Scientist: The target is small ribosomal subunit protein uS19 from unclassified Mycoplasmatales: MSRSLKKELFINPKLKKKIDEYNKKIAELLKQGDEQKEIDKIYSNPIKVWSRSSTIYPEMIGFTIEIHKGKGFTKRQITQNMVGHKLGVFSPTRKTGKKGKAGTH

The starting nanobody, numbered sequentially along its chain, is: QVQLVESGGGLVQTGGSLRLSCAASGRYEFVVMVGWFRQAPGKEREFVSSIRWKSGSTFYANSVKGRFTISRDNAKNTVYLQMNSLKAEDTAVYYCAALVLVEQDDGGLTPKLYWGQGTQVTVSS

Folding the sequences together gives this model.
């Protein structure tokens, strides 16, 4: 594989490790049977991520991620449509100009 | 709504084999993993095997390692449990369970755990 493909598929190792830990915990909860509430808690428990350059991959779907944006974090649940994009896309560092269209149409 | 239906149970002699099937119907956004559990009379339900849908990673209880194999057929939305070298202690009702991320009307995903009705496996000497 070329070096350029490697750069575009970056996943921060700490993030990957945390996702693997959550998925392992979910598998352990399933071994205990009907642990619906505990599984809900894992998916809703936010993972803070500073690595805006990490690529979202399928095993992240459903988890809640707080994505760093300089001053604070943007909280997002990962959905299928987000896979393949970088995390930073979903936590913009500048406000868009949405203010002038509030509530009228 | 997801509905799981197990099949393939029955009566078999010690040392024999059975193949259980878990067929899923309905609509769901994303299957996370599917597992097999079993419950013998007077005992608590116990884990048998599971498979992570996307990666294909499998897990087995120590009591069934080397004898049971879990697999999937994505085209048929079906998970199988191949049970070989069956022992009397394998006698139980076998249940399939699936953890599914279901899309809500607002676009959010909710994890839901679904259970089948069970299929009886009886191992006699």
């Amino acid at each position: 594989m070329s070096r350029s493909l490697k750069k575009e598929l970056f996943i921060n190792p700490k993030l990957k490790k945390k996702i693997d830990e959550y998925n392992k915990k979910i598998a352990e909860l399933l071994k205990q049977g009907d642990e619906q509430k505990e599984i809900d808690k894992i998916y809703s428990n936010p993972i803070k991520v500073w690595s805006r350059s990490s690529t979202i991959y399928p095993e992240m779907i459903g988890f809640t991620i707080e994505i760093h944006k300089g001053k604070g974090f943007t909280k997002r649940q990962i959905t299928q449509n987000m896979v393949g994009h970088k995390l930073g896309v979903f936590s913009p560092t500048r406000k868009t100009g949405k203010k002038g269209k509030a509530g009228t149409h | 709504q997801v509905q799981l239906v197990e099949s393939g149970g029955g009566l078999v002699q010690t040392g024999g084999s059975l193949r259980l099937s878990c067929a899923a119907s309905g609509r769901y956004e994303f299957v996370v993993m599917v597992g097999w559990f079993r419950q013998a009379p007077g005992k608590e339900r116990e884990f048998v095997s599971s498979i992570r849908w996307k990666s294909g990673s499998t897990f087995y209880a120590n009591s069934v390692k080397g004898r049971f194999t879990i697999s999937r057929d994505n085209a048929k939305n079906t998970v199988y449990l191949q049970m070989n070298s069956l022992k009397a202690e394998d006698t139980a009702v076998y249940y399939c369970a699936a953890l599914v991320l279901v899309e809500q009307d607002d676009g959010g995903l909710t994890p839901k755990l679904y259970w089948g009705q069970g299929t009886q496996v009886t191992v006699s000497s």

Colleague: Every structure and outcome we discuss is a computational prediction rather than a measurement.

Scientist: What does M33L+L109P+K112Q do to the binder?

Colleague: It is computed to be strongly unfavorable, with no reliable binding pose. In the template, our best design so far, M33 in CDR1 rests on target A27 and L30. In CDR3, K112 grazes target Q36, and L109 meets target Q77 and T79, its backbone hydrogen bonding to Q77. Proline may disturb that backbone, but the edits cannot be separated.

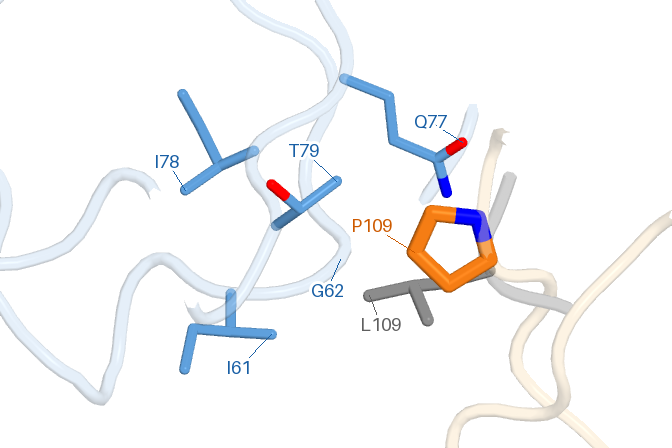
Binder L109P near target Q77 and T79, with the old side chain gray, the new one orange and target residues blue. Only one of the repeated predictions is pictured each time, with dashes for its possible hydrogen bonds; the text goes by what most predictions agree on, which may be fewer bonds.

Scientist: What about P111L, in CDR3?

Colleague: That is computed to be highly unfavorable. P111 sits against target I39, D40 and Y43, with a backbone hydrogen bond to Q36. Leucine leaves the pose uncertain, perhaps because it is too bulky to fit against this helix.

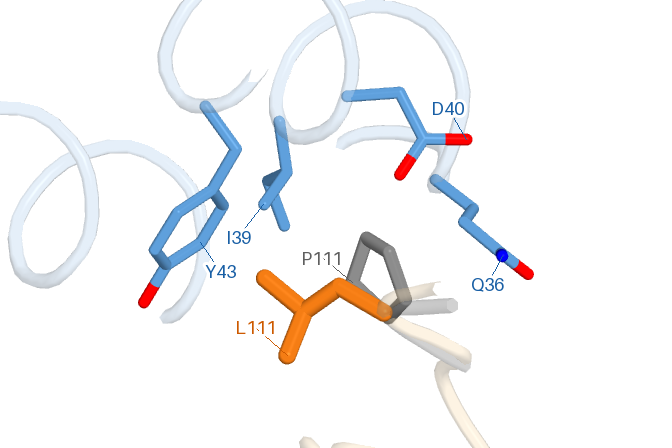
Binder P111L with target Q36, I39, D40 and Y43.

Scientist: And L99F, in the same loop?

Colleague: It is computed to be very unfavorable. L99 makes a nonpolar contact with target I39, whereas the variant has no dependable placement. Phenylalanine is also hydrophobic, so size or shape may be the trouble.

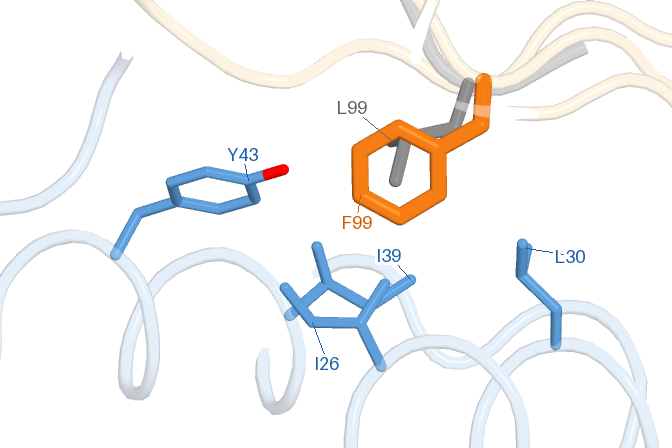
Binder L99F laid onto the template's pose, near target L30, I39 and Y43.

Scientist: How does L99I fare?

Colleague: This too is computed to be strongly unfavorable, and the contact with target I39 can no longer be assigned. Isoleucine matches leucine in size but branches nearer the backbone, which suggests that exact shape matters here.

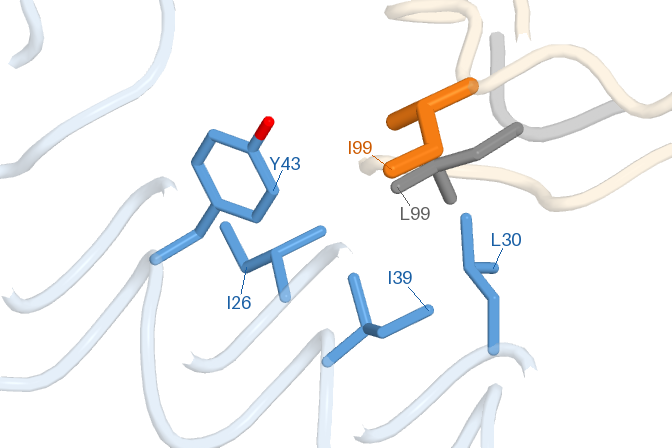
Binder L99I with target I26, L30, I39 and Y43.

Scientist: What happens with L113F, late in CDR3?

Colleague: The edit is computed to be sharply unfavorable. L113 leans on target L30 and hydrogen bonds through its backbone to Q36. No convincing complex emerges with phenylalanine, whose ring may crowd that spot.

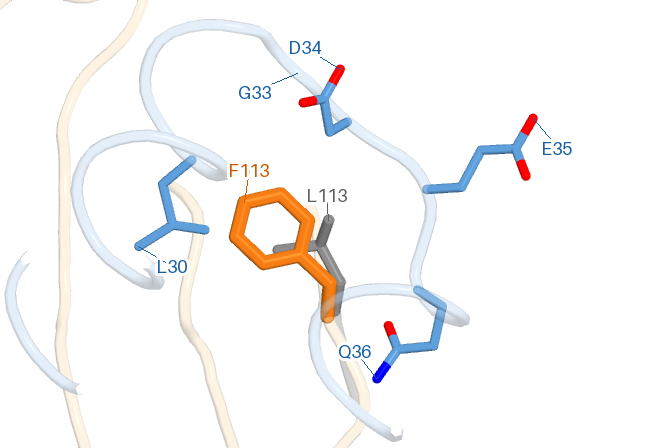
Binder L113F with target L30, G33 and Q36.

Scientist: And E29Q+L99G+G107T?

Colleague: Together they are computed to be highly unfavorable, leaving the pose unresolved. In the template, E29 in CDR1 only brushes target Q80, and G107 in CDR3 has no consistent partner. Removing the leucine that meets target I39 is a plausible cause, though this trial does not isolate it.

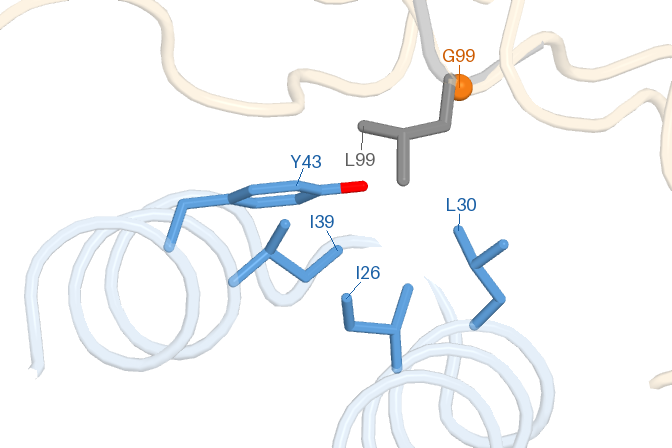
Binder L99G overlaid on the template's pose, near target L30, I39 and Y43.

Scientist: What does F30N do in CDR1?

Colleague: It is computed to be about neutral, so the template stays. The ring lies against target I61, while asparagine just skims target Q80. Binder R52 also loses its hydrogen bond to the backbone of target N23. Neither lost interaction appears essential.

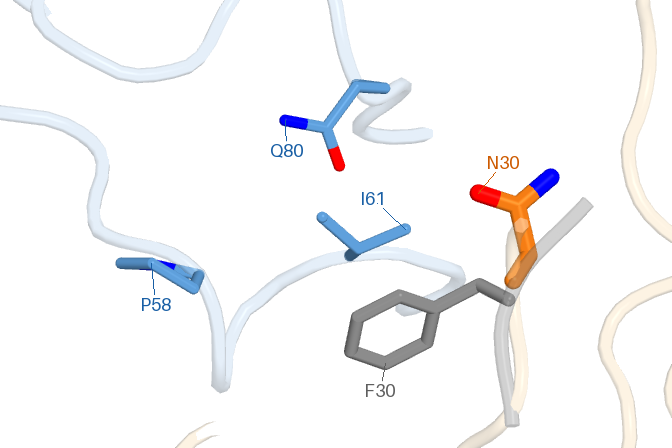
Binder F30N with target P58, I61 and Q80.

Scientist: How about L113I?

Colleague: This is computed to be favorable and becomes the template. Like leucine, isoleucine contacts target L30 and makes the backbone hydrogen bond to Q36, so the contacts do not explain the gain.

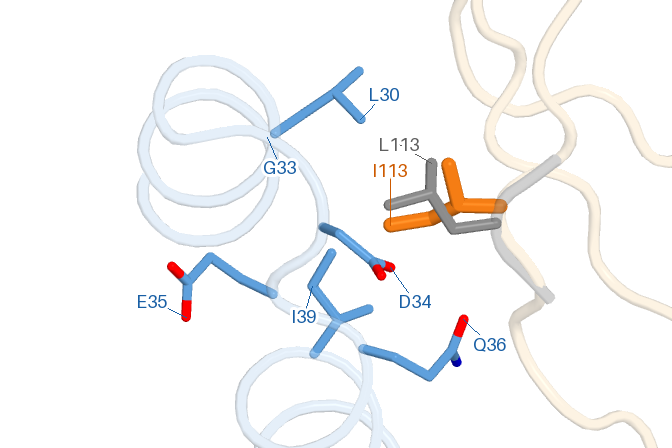
Binder L113I with target L30, Q36 and I39.

Scientist: What comes of L99Y?

Colleague: Tyrosine is computed to be very unfavorable. Where leucine fits against target I39, the variant gives no trustworthy pose. A large ring with a polar hydroxyl probably suits this nonpolar spot poorly.

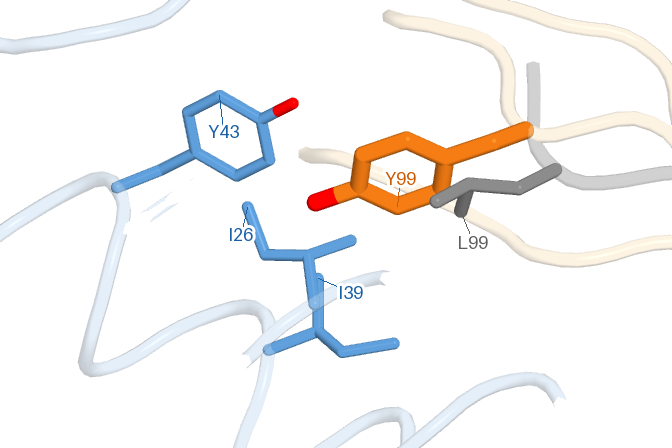
Binder L99Y with target I26, I39 and Y43.

Scientist: And K54T, in CDR2?

Colleague: It is computed to be favorable and joins the template. Lysine rests on target P58. Threonine keeps that contact and adds a hydrogen bond to target E59, which may account for the gain, since a hydroxyl pairs well with a carboxylate.

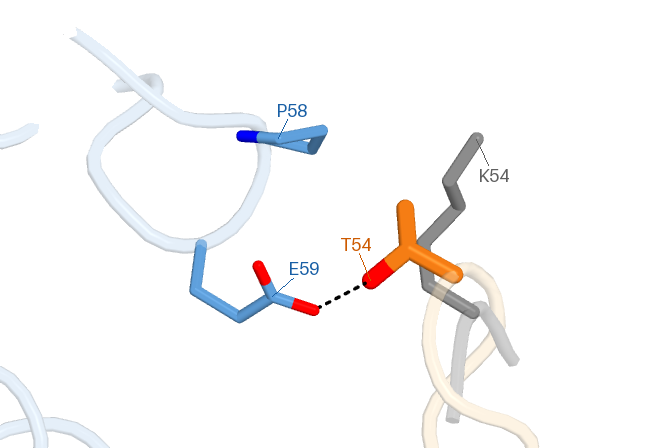
Binder K54T with target P58 and E59.

Scientist: What about L101S, in CDR3?

Colleague: That edit is computed to be strongly unfavorable. L101 nestles against target Y43 and I61, and with serine the binder cannot be placed reliably. A small polar side chain presumably cannot cover those hydrophobic surfaces.

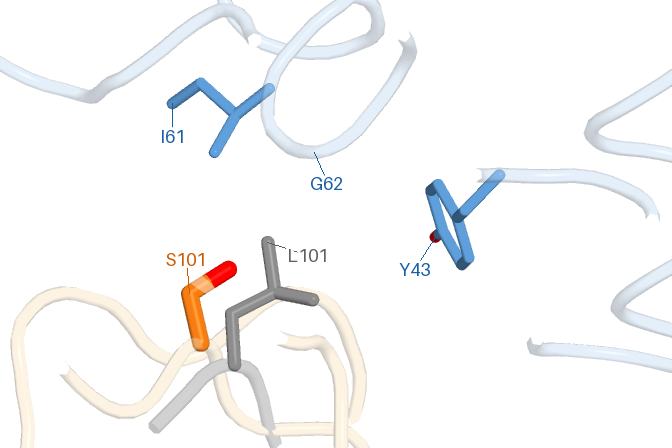
Binder L101S with target Y43, I61 and G62.

Scientist: How does K112R fare?

Colleague: It is computed to be essentially neutral and is not kept. Both positively charged side chains make only glancing contact with target Q36, so little changes at the interface.

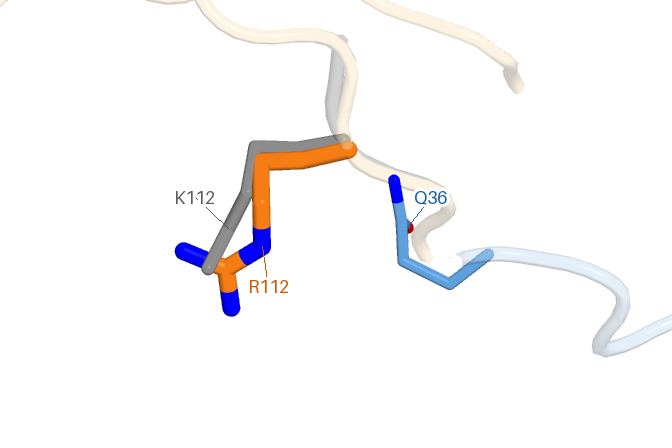
Binder K112R with target Q36.

Scientist: And F30I+L99Y+L109T?

Colleague: The combination is computed to be highly unfavorable. In the template, F30 meets target I61, L99 meets target I39, and L109 touches target T79 and bonds through its backbone to Q77. The variant has no clear pose. L99Y could be enough to explain that, given its effect alone.

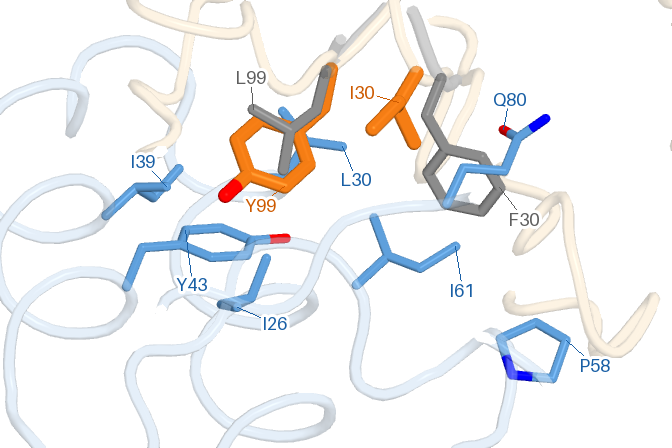
Binder L99Y and F30I laid onto the template's pose, near target I39, Y43, I61 and Q80.

Scientist: What does P111T do?

Colleague: It is computed to be unfavorable, though less so than P111L. Threonine retains proline's contacts with target Q36, I39, D40 and Y43, and adds backbone and side-chain hydrogen bonds to D40. Target L30 also trades contact with binder F37 for binder L99. Proline's compact, rigid ring may be worth more than the added bonds.

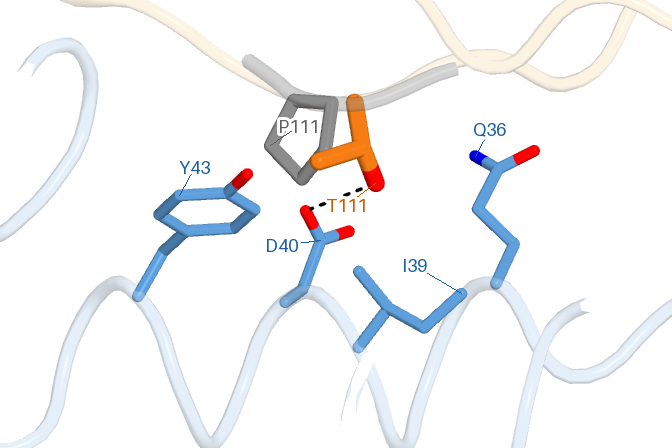
Binder P111T with target Q36, I39, D40 and Y43.

Scientist: What about G108I+L109Y+P111L, all in CDR3?

Colleague: They are computed to be very unfavorable, and no credible pose remains. In the template, G108 hardly reaches target Q77, L109 engages target Q77 and T79, and P111 sits on the target helix around I39. Every edit adds bulk, but P111L was already very damaging alone, so the others cannot be judged.

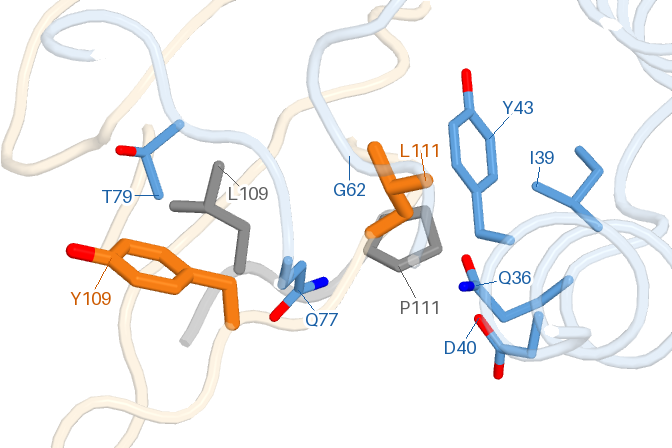
Binder P111L and L109Y with target I39, Y43, Q77 and T79.

Scientist: And M33I+R52F+S55N, across CDR1 and CDR2?

Colleague: This set is computed to be favorable and becomes the template. I33 keeps methionine's contacts with target A27 and L30. F52 touches target N23, as arginine did, and also reaches the nonpolar A27. N55 hydrogen bonds to target E59, which serine only brushed.

Elsewhere, binder E29 settles against target Q80 and bonds to its backbone, while binder T54 swaps its hydrogen bond to E59 for simple packing. Binder I113 and W115 lose touch with target L30 and G33, respectively. Better coverage of the helix and the new polar contacts may help, but no single edit can take the credit.

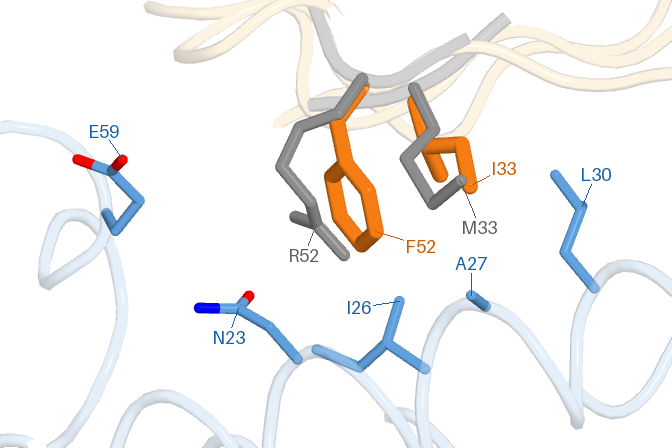
Binder M33I and R52F with target N23, A27 and L30.

Scientist: What happens with E29G?

Colleague: It is computed to be roughly neutral, and the template keeps E29. Glycine gives up the hydrogen bond and most of the contact with target Q80, so these seem dispensable. Binder W115 regains target G33, while binder L109 stops packing against target Q77.

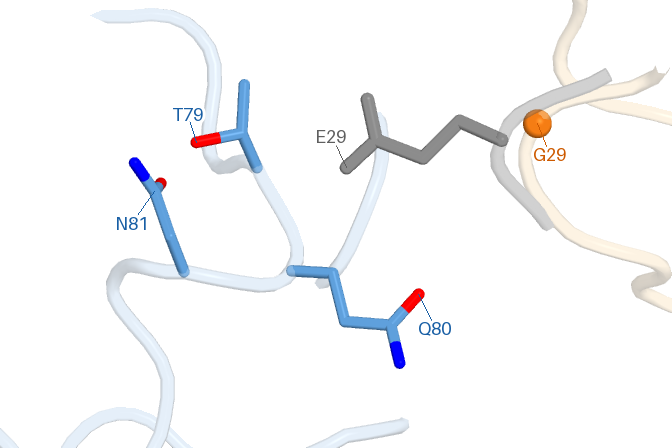
Binder E29G with target T79, Q80 and N81.

Scientist: And T54V?

Colleague: Valine is computed to be about neutral and is not adopted. It lies against target P58 and E59 as the similarly shaped threonine does, though binder F30 loses contact with target Q80. In this template N55 supplies the hydrogen bond to E59, which may be why the hydroxyl is not missed.

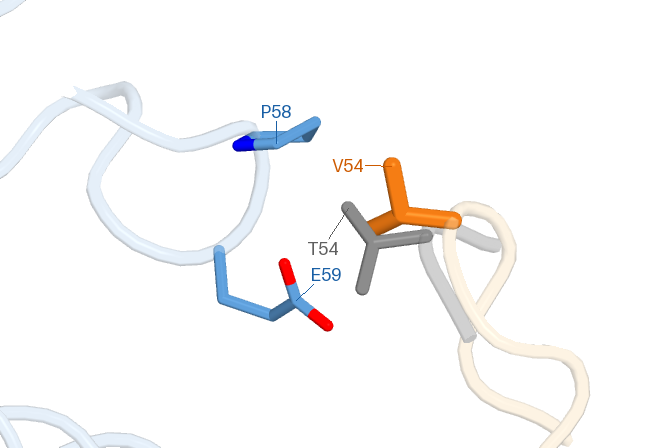
Binder T54V with target P58 and E59.

Scientist: Which design is best overall?

Colleague: The one carrying M33I+R52F+K54T+S55N+L113I. It is computed to be far more favorable than the start, with a confidently predicted interface: QVQLVESGGGLVQTGGSLRLSCAASGRYEFVVIVGWFRQAPGKEREFVSSIFWTNGSTFYANSVKGRFTISRDNAKNTVYLQMNSLKAEDTAVYYCAALVLVEQDDGGLTPKIYWGQGTQVTVSS

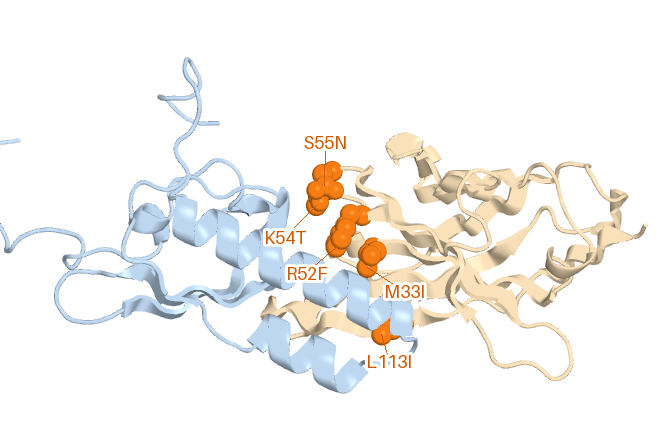
The final complex, with the target pale blue, the binder pale orange and side chains that differ from the start as orange spheres.

Scientist: So what does this target want from a binder?

Colleague: The predictions favor closely fitted nonpolar side chains in CDR3: L99 on target I39, L101 on target Y43 and I61, and P111 on target I39 and Y43. At binder position 113 they prefer isoleucine. The loop's backbone also hydrogen bonds to target Q36 and Q77.

Around that core, they favor binder I33, F52 and N55 as a set, with the first two on the target helix around A27 and N55 bonding to target E59. Threonine or valine then serves at binder position 54, against target P58. Framework F37 and F47 meet target K31, though neither is tested.

Binder positions 29, 30 and 112 tolerate the single edits tried. The predictions argue against aromatic rings at 99 or 113, even isoleucine at 99, a small polar residue at 101, and trading P111 for leucine or threonine, even when that adds hydrogen bonds.